# Substitutions in a nanobody against a helix-turn-helix protein

The target is a helix-turn-helix domain-containing protein from Hyphomonadaceae.

Target sequence: MTLDQSVRQTVREEVQRILAELLPKQDNEYLTTQQVAELTGLSVSFFEVGRSMSAPNQPPHMKVGRRVLYKRADVEAWLEDRRRG

Starting nanobody, numbered sequentially rather than by an antibody scheme: QVQLVESGGGLVQAGGSLRLSCAASGSDLTIKSMGWYRQAPGKQRELVAVINFLGFIWYADSVEGRSTISSDNAKNTVYLQLSSLKPEDTAVYYCNAVLLVDEVTGDLEEYWGQGTQVTVSS

This is the structural model for those sequences.
């Protein structure tokens, strides 16, 4: 990882933190990509690459400025629809 | 230290099959998901298949119907069986794993293998 790539990653994380603080205090209603990864056990890369290639069978998302958010209910419904076991 | 070791790549004729394996090694691993990505020359990396600890399975359209992902949790190993191989499947295939690294915070970390070359000749 180059220094430039590391700086871009850090800036991205800081913007996500600021947006999370500006959104309404219903903590479980809207999730960042990292929070979705934690909820599902899937990687941030799964969701980021899936969006980049417009992959099918991804949870719905919304854009707020340059950032991507998910409704928790949509992610949980997506997981339940594909759960095995 | 966590290492992902891929195997099973190589040169195969179109219409053939391959089975890729990836084993995660290290102490006290709590794996939440494993999967496969690939990258062909001059293209961006793409998802191929993913399996998580709850049995969720995901396939890219390009391999749906001719691939099977499975896991052996006792061995911390994920497998990808590809059949009806096409020249466009030629790529470096990368194993990916997501581990729980802090049970208190719920923090996850993502790990990558070094990649294994798959070449499909016409």
């Amino acid at each position: 990882m180059t220094l430039d790539q590391s700086v871009r990653q850090t800036v991205r994380e800081e913007v996500q933190r600021i947006l999370a603080e500006l959104l309404p205090k219903q903590d479980n209603e809207y999730l960042t990509t990292q929070q979705v990864a934690e909820l599902t056990g899937l990687s941030v890369s799964f969701f980021e690459v899936g969006r980049s290639m417009s992959a099918p069978n991804q949870p719905p998302h919304m854009k707020v400025g340059r950032r991507v958010l998910y409704k928790r209910a949509d992610v949980e419904a997506w997981l339940e629809d594909r759960r095995r076991g | 230290q966590v290492q992902l070791v891929e195997s099973g790549g190589g040169l195969v004729q179109a219409g053939g099959s391959l089975r890729l394996s990836c084993a995660a090694s290290g102490s006290d691993l709590t794996i939440k998901s494993m999967g496969w990505y690939r990258q062909a020359p001059g293209k961006q990396r793409e998802l191929v298949a993913v399996i998580n600890f709850l049995g969720f399975i995901w396939y890219a359209d390009s391999v749906e119907g001719r691939s099977t992902i499975s896991s052996d949790n006792a061995k911390n190993t994920v497998y990808l069986q590809l059949s009806s191989l096409k020249p466009e499947d030629t790529a470096v295939y990368y194993c990916n794993a997501v581990l729980l690294v802090d049970e208190v915070t719920g923090d996850l970390e993502e790990y990558w293998g070094q990649g294994t070359q798959v070449t499909v000749s016409s």

All structures and binding outcomes here are computed predictions, with no experimental measurement behind them.

## S33L and V98Y

What happens to predicted binding if we go with S33L and V98Y?

Result: It gets weaker, so the starting design remains the parent sequence, on which the next variant is built. In the parent, CDR1 residue S33 hydrogen-bonds to the backbone of target G41 and rests against target L42, while V98 in CDR3 meets target S43. The variant cannot be placed reliably. Larger side chains may crowd this target loop, though neither substitution can be blamed alone.

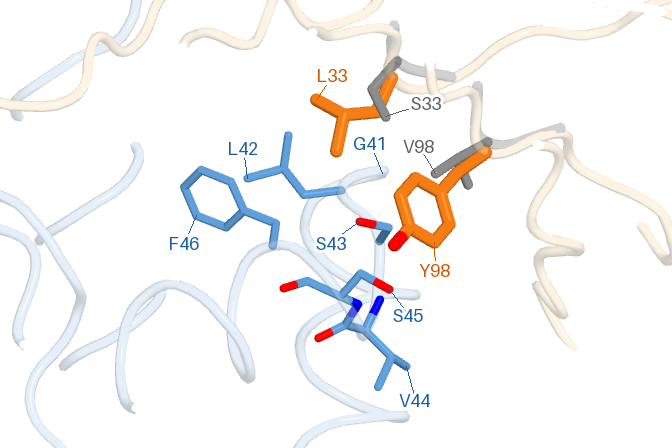
S33L and V98Y laid onto the parent's pose near target G41, L42 and S43, with old side chains gray, new ones orange and target residues blue. Only one of the repeated predictions is pictured each time, with dashes for its possible hydrogen bonds; some don't hold up in repeat predictions, and the text doesn't count them.

## L108K and E110L

True or false: L108K with E110L would boost the binder's predicted affinity.

Result: False; predicted affinity goes down, and the parent sequence stays. In its CDR3, L108 lies against target E38, and E110 hydrogen-bonds to target S43 and S45. Lysine could complement the target glutamate, but leucine cannot make side-chain hydrogen bonds. The variant's position is too uncertain to show either effect.

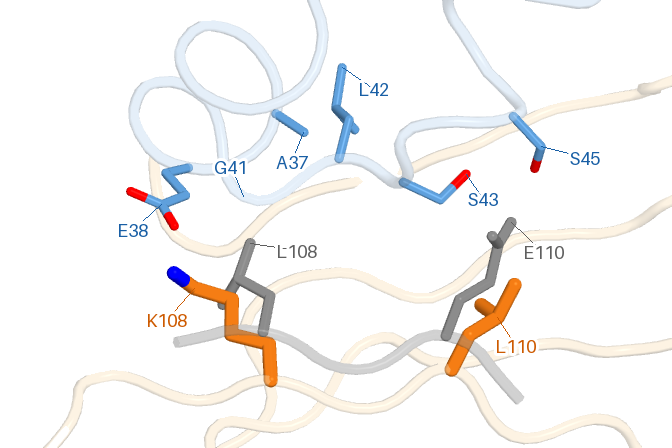
L108K and E110L with target E38, S43 and S45.

## V50I and G55E

Is V50I with G55E predicted to be affinity-enhancing, affinity-reducing or affinity-neutral?

Result: Affinity-reducing in the model, so both CDR2 substitutions are dropped. The parent's V50 sits against target F46, while its G55 makes no lasting contact. No dependable complex emerges. Isoleucine might crowd the aromatic ring, or losing glycine might strain the binder's loop.

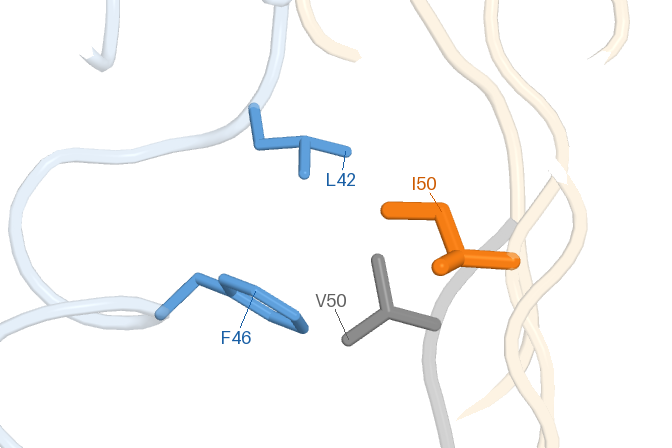
V50I beside target L42 and F46.

## F56W and L108N

Could F56W with L108N cost the binder some of its predicted grip?

Result: No, the modelled grip tightens, and this variant becomes the parent sequence. In CDR2, F56 nestles among target L42, F46, W78 and R82, whereas W56 only grazes target L79 and R82. Binder N108 trades leucine's packing against target E38 for light contact with target Q34, A37, E38 and G41. Binder E110 also loses its hydrogen bond to target S43. These lighter contacts do not explain the gain, and the credit belongs to the pair.

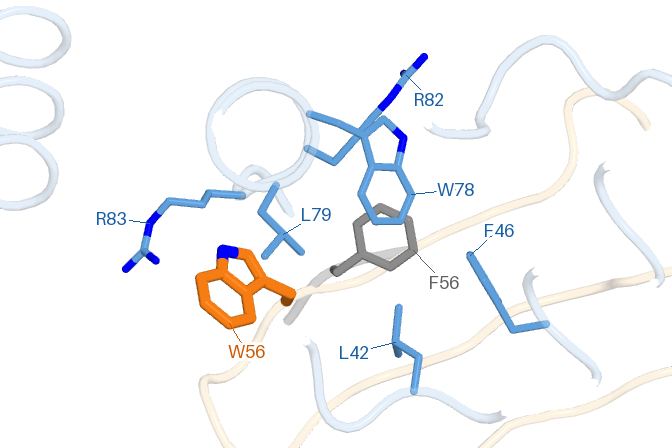
F56W among target L42, F46, W78, L79 and R82.

## T30E

Hypothetically, would T30E make this binder worse at binding the target or better?

Result: Neither; predicted binding is about the same, and the parent sequence keeps T30. Neither threonine nor glutamate makes a persistent target contact from this CDR1 position, which probably explains why the added charge matters little.

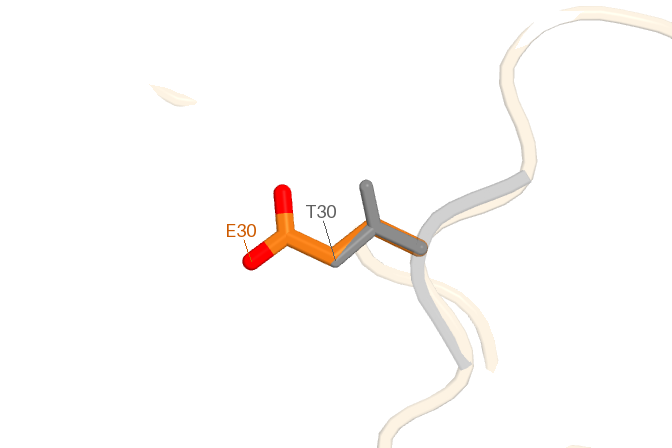
T30E, with the old binder laid onto the new pose and no target residue near enough to draw.

## E110L

What happens to predicted binding with E110L alone?

Result: It gets much weaker, and the substitution is discarded. The parent's E110 leans on target S43 and hydrogen-bonds to target S45; with leucine, the binder finds no reliable placement. This isolated change suggests that the target's serines need a polar partner here.

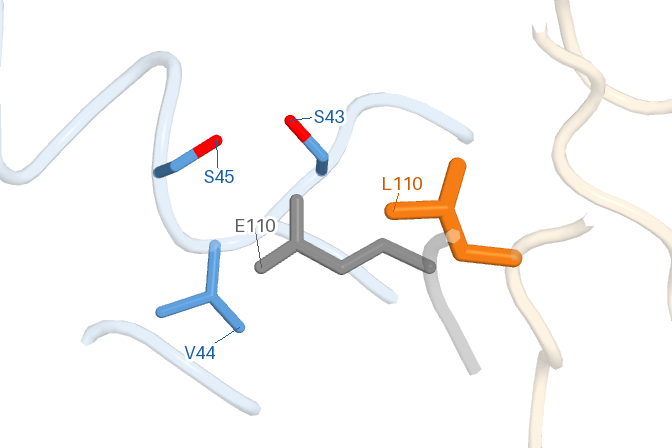
E110L next to target S43, V44 and S45.

## N108R

True or false: N108R would raise the binder's predicted affinity.

Result: False; predicted affinity falls sharply, so the parent sequence keeps N108. That asparagine brushes target Q34, A37, E38 and G41. Arginine could in principle pair with the target glutamate, yet the variant has no convincing bound arrangement. Its long side chain may fit poorly where the target helix ends.

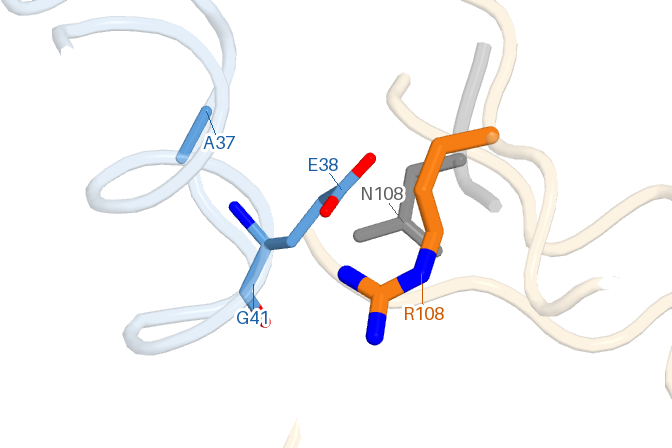
N108R laid onto the parent's pose near target A37, E38 and G41.

## V98A

How should V98A be categorised: affinity-enhancing, affinity-reducing or affinity-neutral?

Result: Strongly affinity-enhancing in the prediction, and V98A joins the parent sequence. Alanine retains valine's contact with target S43, and the gains appear elsewhere in CDR3. Binder N96 now hydrogen-bonds to target S43, and binder N108 bonds to target Q34 through both backbone and side chain. Trimming the valine probably lets these polar groups settle closer to their partners.

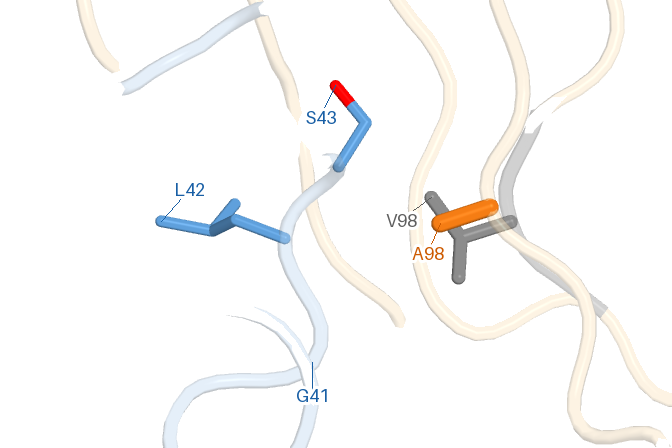
V98A facing target G41, L42 and S43.

## A98N and N108L

Could A98N with N108L loosen the binder's predicted hold on the target?

Result: Yes, the modelled hold loosens greatly, and neither substitution is kept. Binder N98 still meets target S43 and adds hydrogen bonds to the backbone of target G41 and L42, while binder F53 and E110 also gain contacts. However, binder L108 merely rests against target A37 and E38, giving up asparagine's hydrogen bonds to target Q34, A37, E38 and L42. That loss may outweigh the gains, or position 98 may be overfilled.

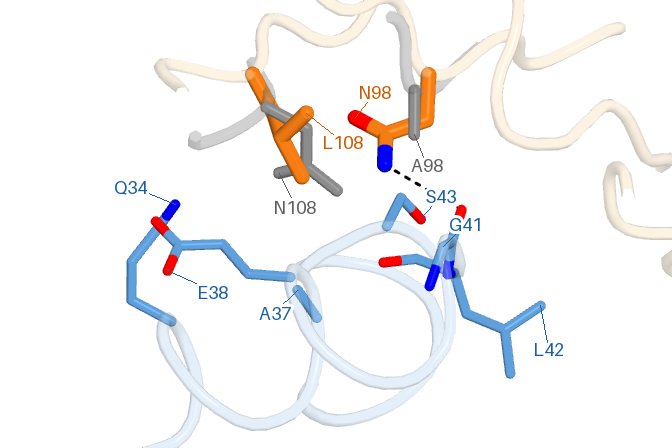
A98N and N108L with target Q34, A37, E38, G41, L42 and S43.

## D107A and E110I

Would D107A with E110I be expected to make binding worse or better?

Result: Far worse, as modelled, leaving the parent sequence unchanged. D107A removes a CDR3 negative charge near target E38, which ought to ease repulsion. But E110I removes the glutamate that hydrogen-bonds to the side chain and backbone of target S45. No trustworthy complex forms, and the resemblance to E110L makes isoleucine the likelier cause.

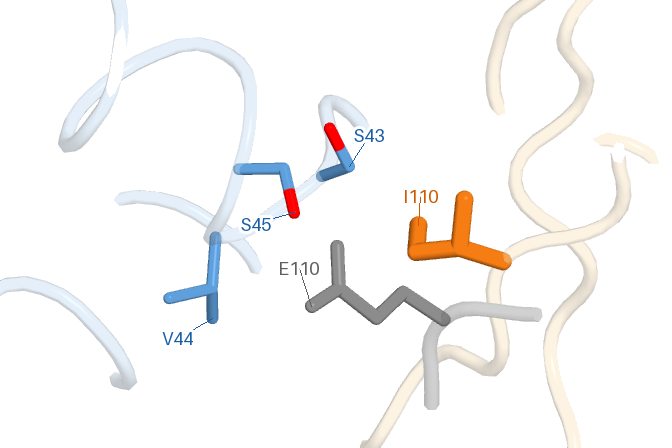
E110I beside target S43, V44 and S45.

## I57L

What happens to predicted binding if we choose I57L?

Result: Nothing really; the prediction is roughly unchanged, and the parent sequence keeps I57. This CDR2 residue only skims target R82, and leucine has no regular partner. Binder N108 loses a hydrogen bond to target Q34 at little apparent cost. Position 57 seems peripheral.

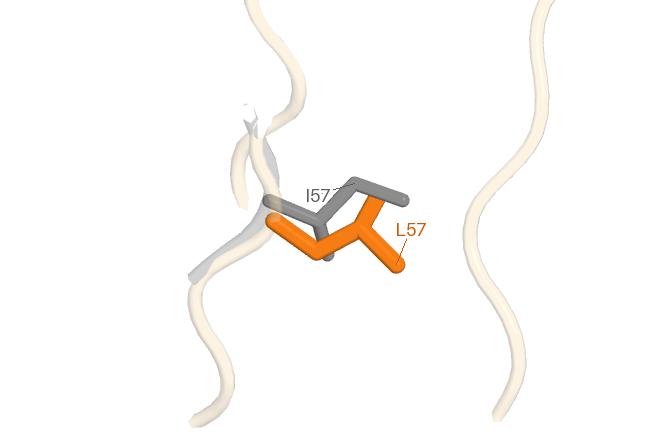
I57L, with no target residue close enough to show.

## N52Y and E110Y

True or false: N52Y with E110Y would boost predicted affinity.

Result: False; predicted affinity drops steeply, and the pair is set aside. In the parent sequence, CDR2 residue N52 lightly contacts target T40, G41 and L42, while binder E110 bonds to target S45. The variant's placement is unresolved. Either ring could crowd the interface, and tyrosine's hydroxyl may be a poor substitute for glutamate's carboxylate.

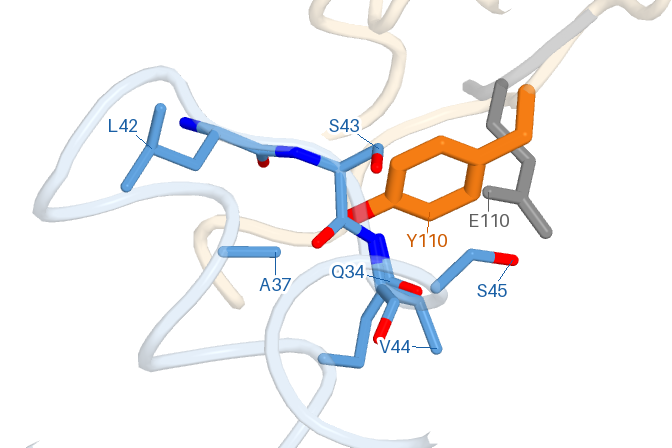
E110Y laid onto the parent's pose near target S43, V44 and S45.

## N52D and D107K

Which category fits N52D with D107K: affinity-enhancing, affinity-reducing or affinity-neutral?

Result: Affinity-enhancing, by prediction, and both substitutions enter the parent sequence. Binder D52 exchanges faint loop contacts for a salt bridge with target R82. Binder K107 only just reaches target E38, but it removes the like-charge pairing there. Binder W58 also gains packing against target N57. Better charge matching is a plausible reason, although neither substitution is tested alone.

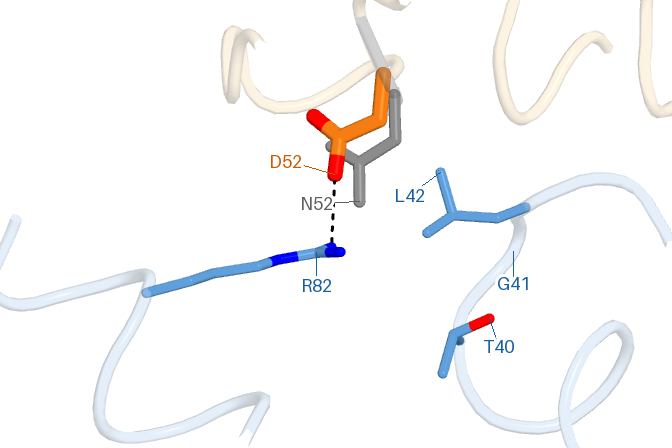
N52D with target T40, G41, L42 and R82.

## K32H

Could K32H cost the binder some of its predicted grip?

Result: Yes, the computed grip loosens considerably, so the parent sequence keeps K32 in CDR1. Both side chains lie against target G41. Elsewhere, binder Y37 loses its hydrogen bond to target S43, binder W56 exchanges target L42 and F46 for R83, and binder W58 picks up target L42. The local contact does not explain the loss, which may come from this wider rearrangement.

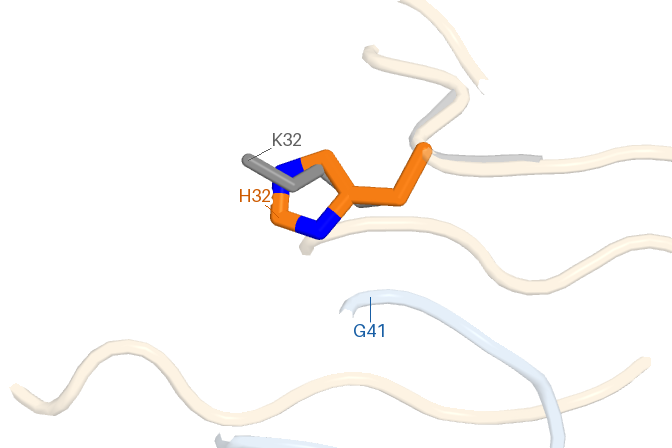
K32H near target G41, with the old binder laid onto the new pose.

## S33N and G106R

Hypothetically, would S33N with G106R make binding worse or better?

Result: Worse in the prediction, and neither is carried forward. Binder N33 preserves serine's contacts with target G41 and L42. In CDR3, R106 makes only glancing contact with target E38, as glycine does. Binder N108 loses its hydrogen bond to the backbone of target L42, suggesting a small displacement that either substitution could cause.

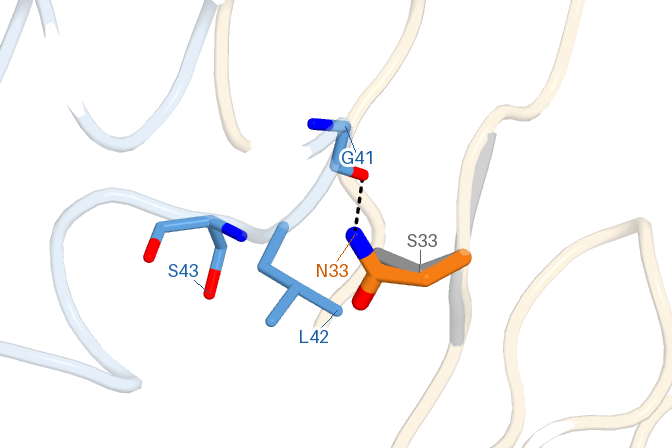
S33N near target G41, L42 and S43, with the old binder laid onto the new pose.

## S33W

What becomes of predicted binding with S33W?

Result: It gets far weaker, and the parent sequence retains S33. Serine fits against target L42 while bonding to the backbone of target G41; with tryptophan, the model cannot settle on a complex. The large ring probably has no room so close to the target's main chain.

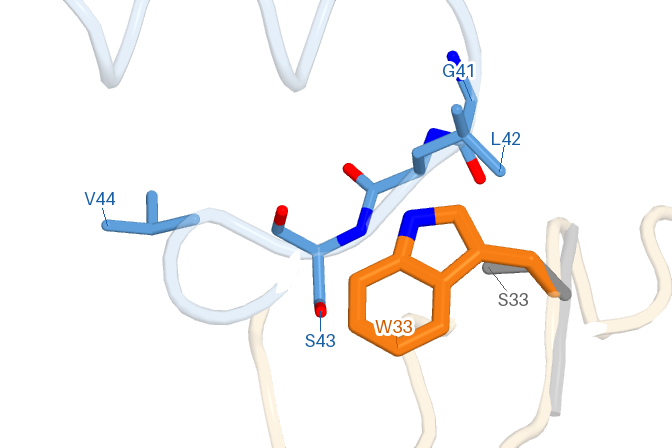
S33W laid onto the parent's pose beside target G41, L42 and S43.

## W58Y and A98G

True or false: W58Y with A98G would increase predicted affinity.

Result: False; predicted affinity declines, and the parent sequence stands. Its CDR2 residue W58 covers target F46, A55 and N57 and hydrogen-bonds to the backbone of target P56. Tyrosine keeps only target F46. Binder A98 fits against target L42 and S43, whereas glycine just brushes target G41 and S43. Binder Y37 gains packing against target F46 but loses its bond to target S43, and binder L47 leaves target M53. Both smaller residues may underfill the interface.

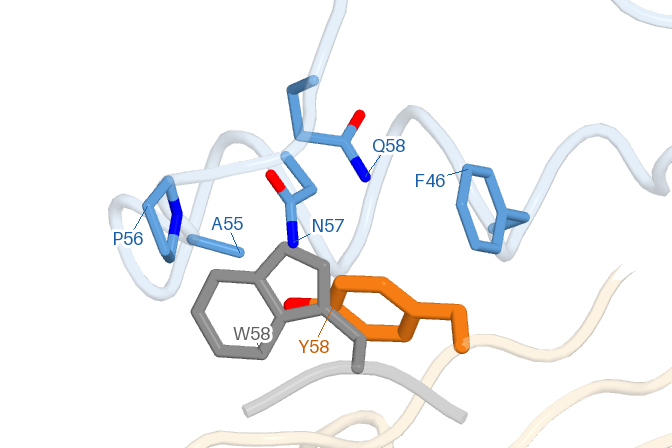
W58Y with target F46, A55, P56 and N57.

## N96T and N108L

Is N96T with N108L expected to be affinity-enhancing, affinity-reducing or affinity-neutral?

Result: Strongly affinity-reducing in the model, so both asparagines stay. The parent's N96 hydrogen-bonds to target S43, and its N108 to target Q34 and the backbone of target A37 and L42. The variant lacks a well-defined binding position. Leucine has no amide for these bonds, and threonine may be too short to reach its partner.

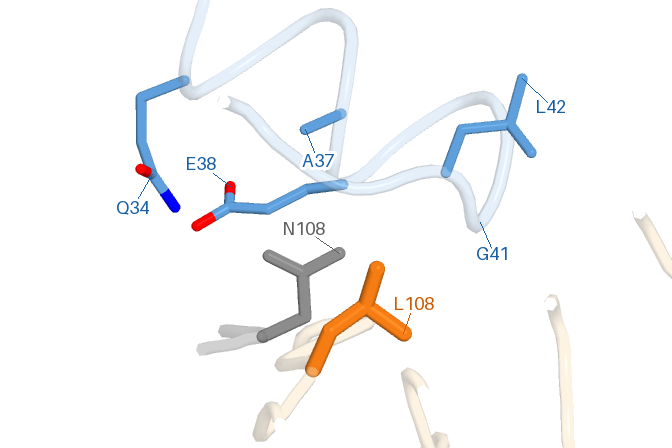
N108L among target Q34, A37, E38 and L42.

## V50W and N108I

Could V50W with N108I weaken the binder's predicted grip?

Result: Yes, the modelled grip is far looser, and the variant is dropped. Binder W50 reaches target L42 and S43 as well as F46. Binder I108 keeps its backbone bond to target Q34 and its contact with target E38, but loses asparagine's other hydrogen bonds. Binder S33, Y37 and L47 also lose interactions with target L42, S43 and M53, respectively. Tryptophan may wedge the surfaces apart, though its effect cannot be separated from the missing amide.

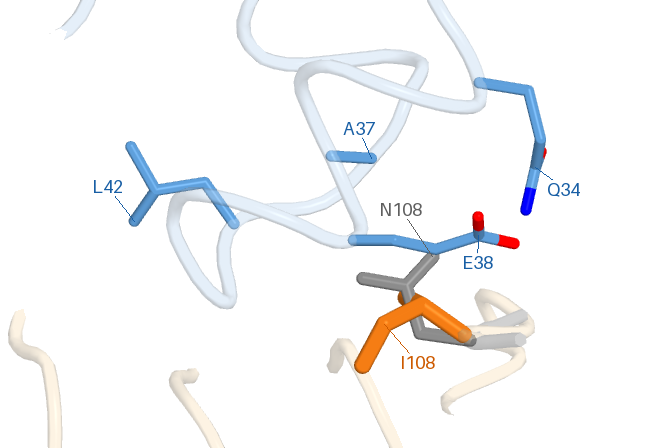
N108I near target Q34, A37, E38 and L42, with the old binder laid onto the new pose.

## What this target wants from a binder

The best design carries N52D, F56W, V98A, D107K and L108N. It is predicted to bind far better than the starting nanobody, and its interface is modelled with confidence.

Final sequence: QVQLVESGGGLVQAGGSLRLSCAASGSDLTIKSMGWYRQAPGKQRELVAVIDFLGWIWYADSVEGRSTISSDNAKNTVYLQLSSLKPEDTAVYYCNAALLVDEVTGKNEEYWGQGTQVTVSS

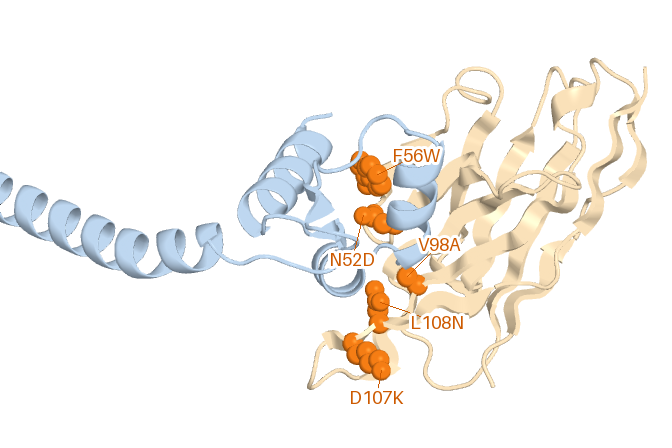
The whole final complex, with the target pale blue, the binder pale orange and side chains that differ from the start as orange spheres.

Against the target's G41 to S43 loop, the predictions favor small binder side chains: serine at 33 and alanine at 98. Alanine gives a large predicted gain by itself, while glycine, tried only alongside W58Y, may be too small. Nearby, lysine is strongly preferred to histidine at binder position 32.

Around that loop, they favor hydrogen-bonding partners: binder Y37 and N96 for target S43, binder E110 for target S45, and binder N108 for target Q34 and the nearby backbone. Binder D52 and K107 are favored as a pair, placing opposite charges near target R82 and E38.

Over the hydrophobic surface around target F46, the favored design sets binder L47, V50, W56 and W58, with W56 in the final model also lying against target L42, W78 and R82. The substitutions tried at binder positions 30 and 57 make little difference.

The predictions argue against bulk at binder positions 33 and 98, hydrophobic replacements at 110, and arginine at 108. On the weaker evidence of paired substitutions, they also disfavor hydrophobic residues at 108, enlarging V50 and shrinking W58. Added contacts at one position are no guarantee of better predicted binding when hydrogen bonds are lost elsewhere.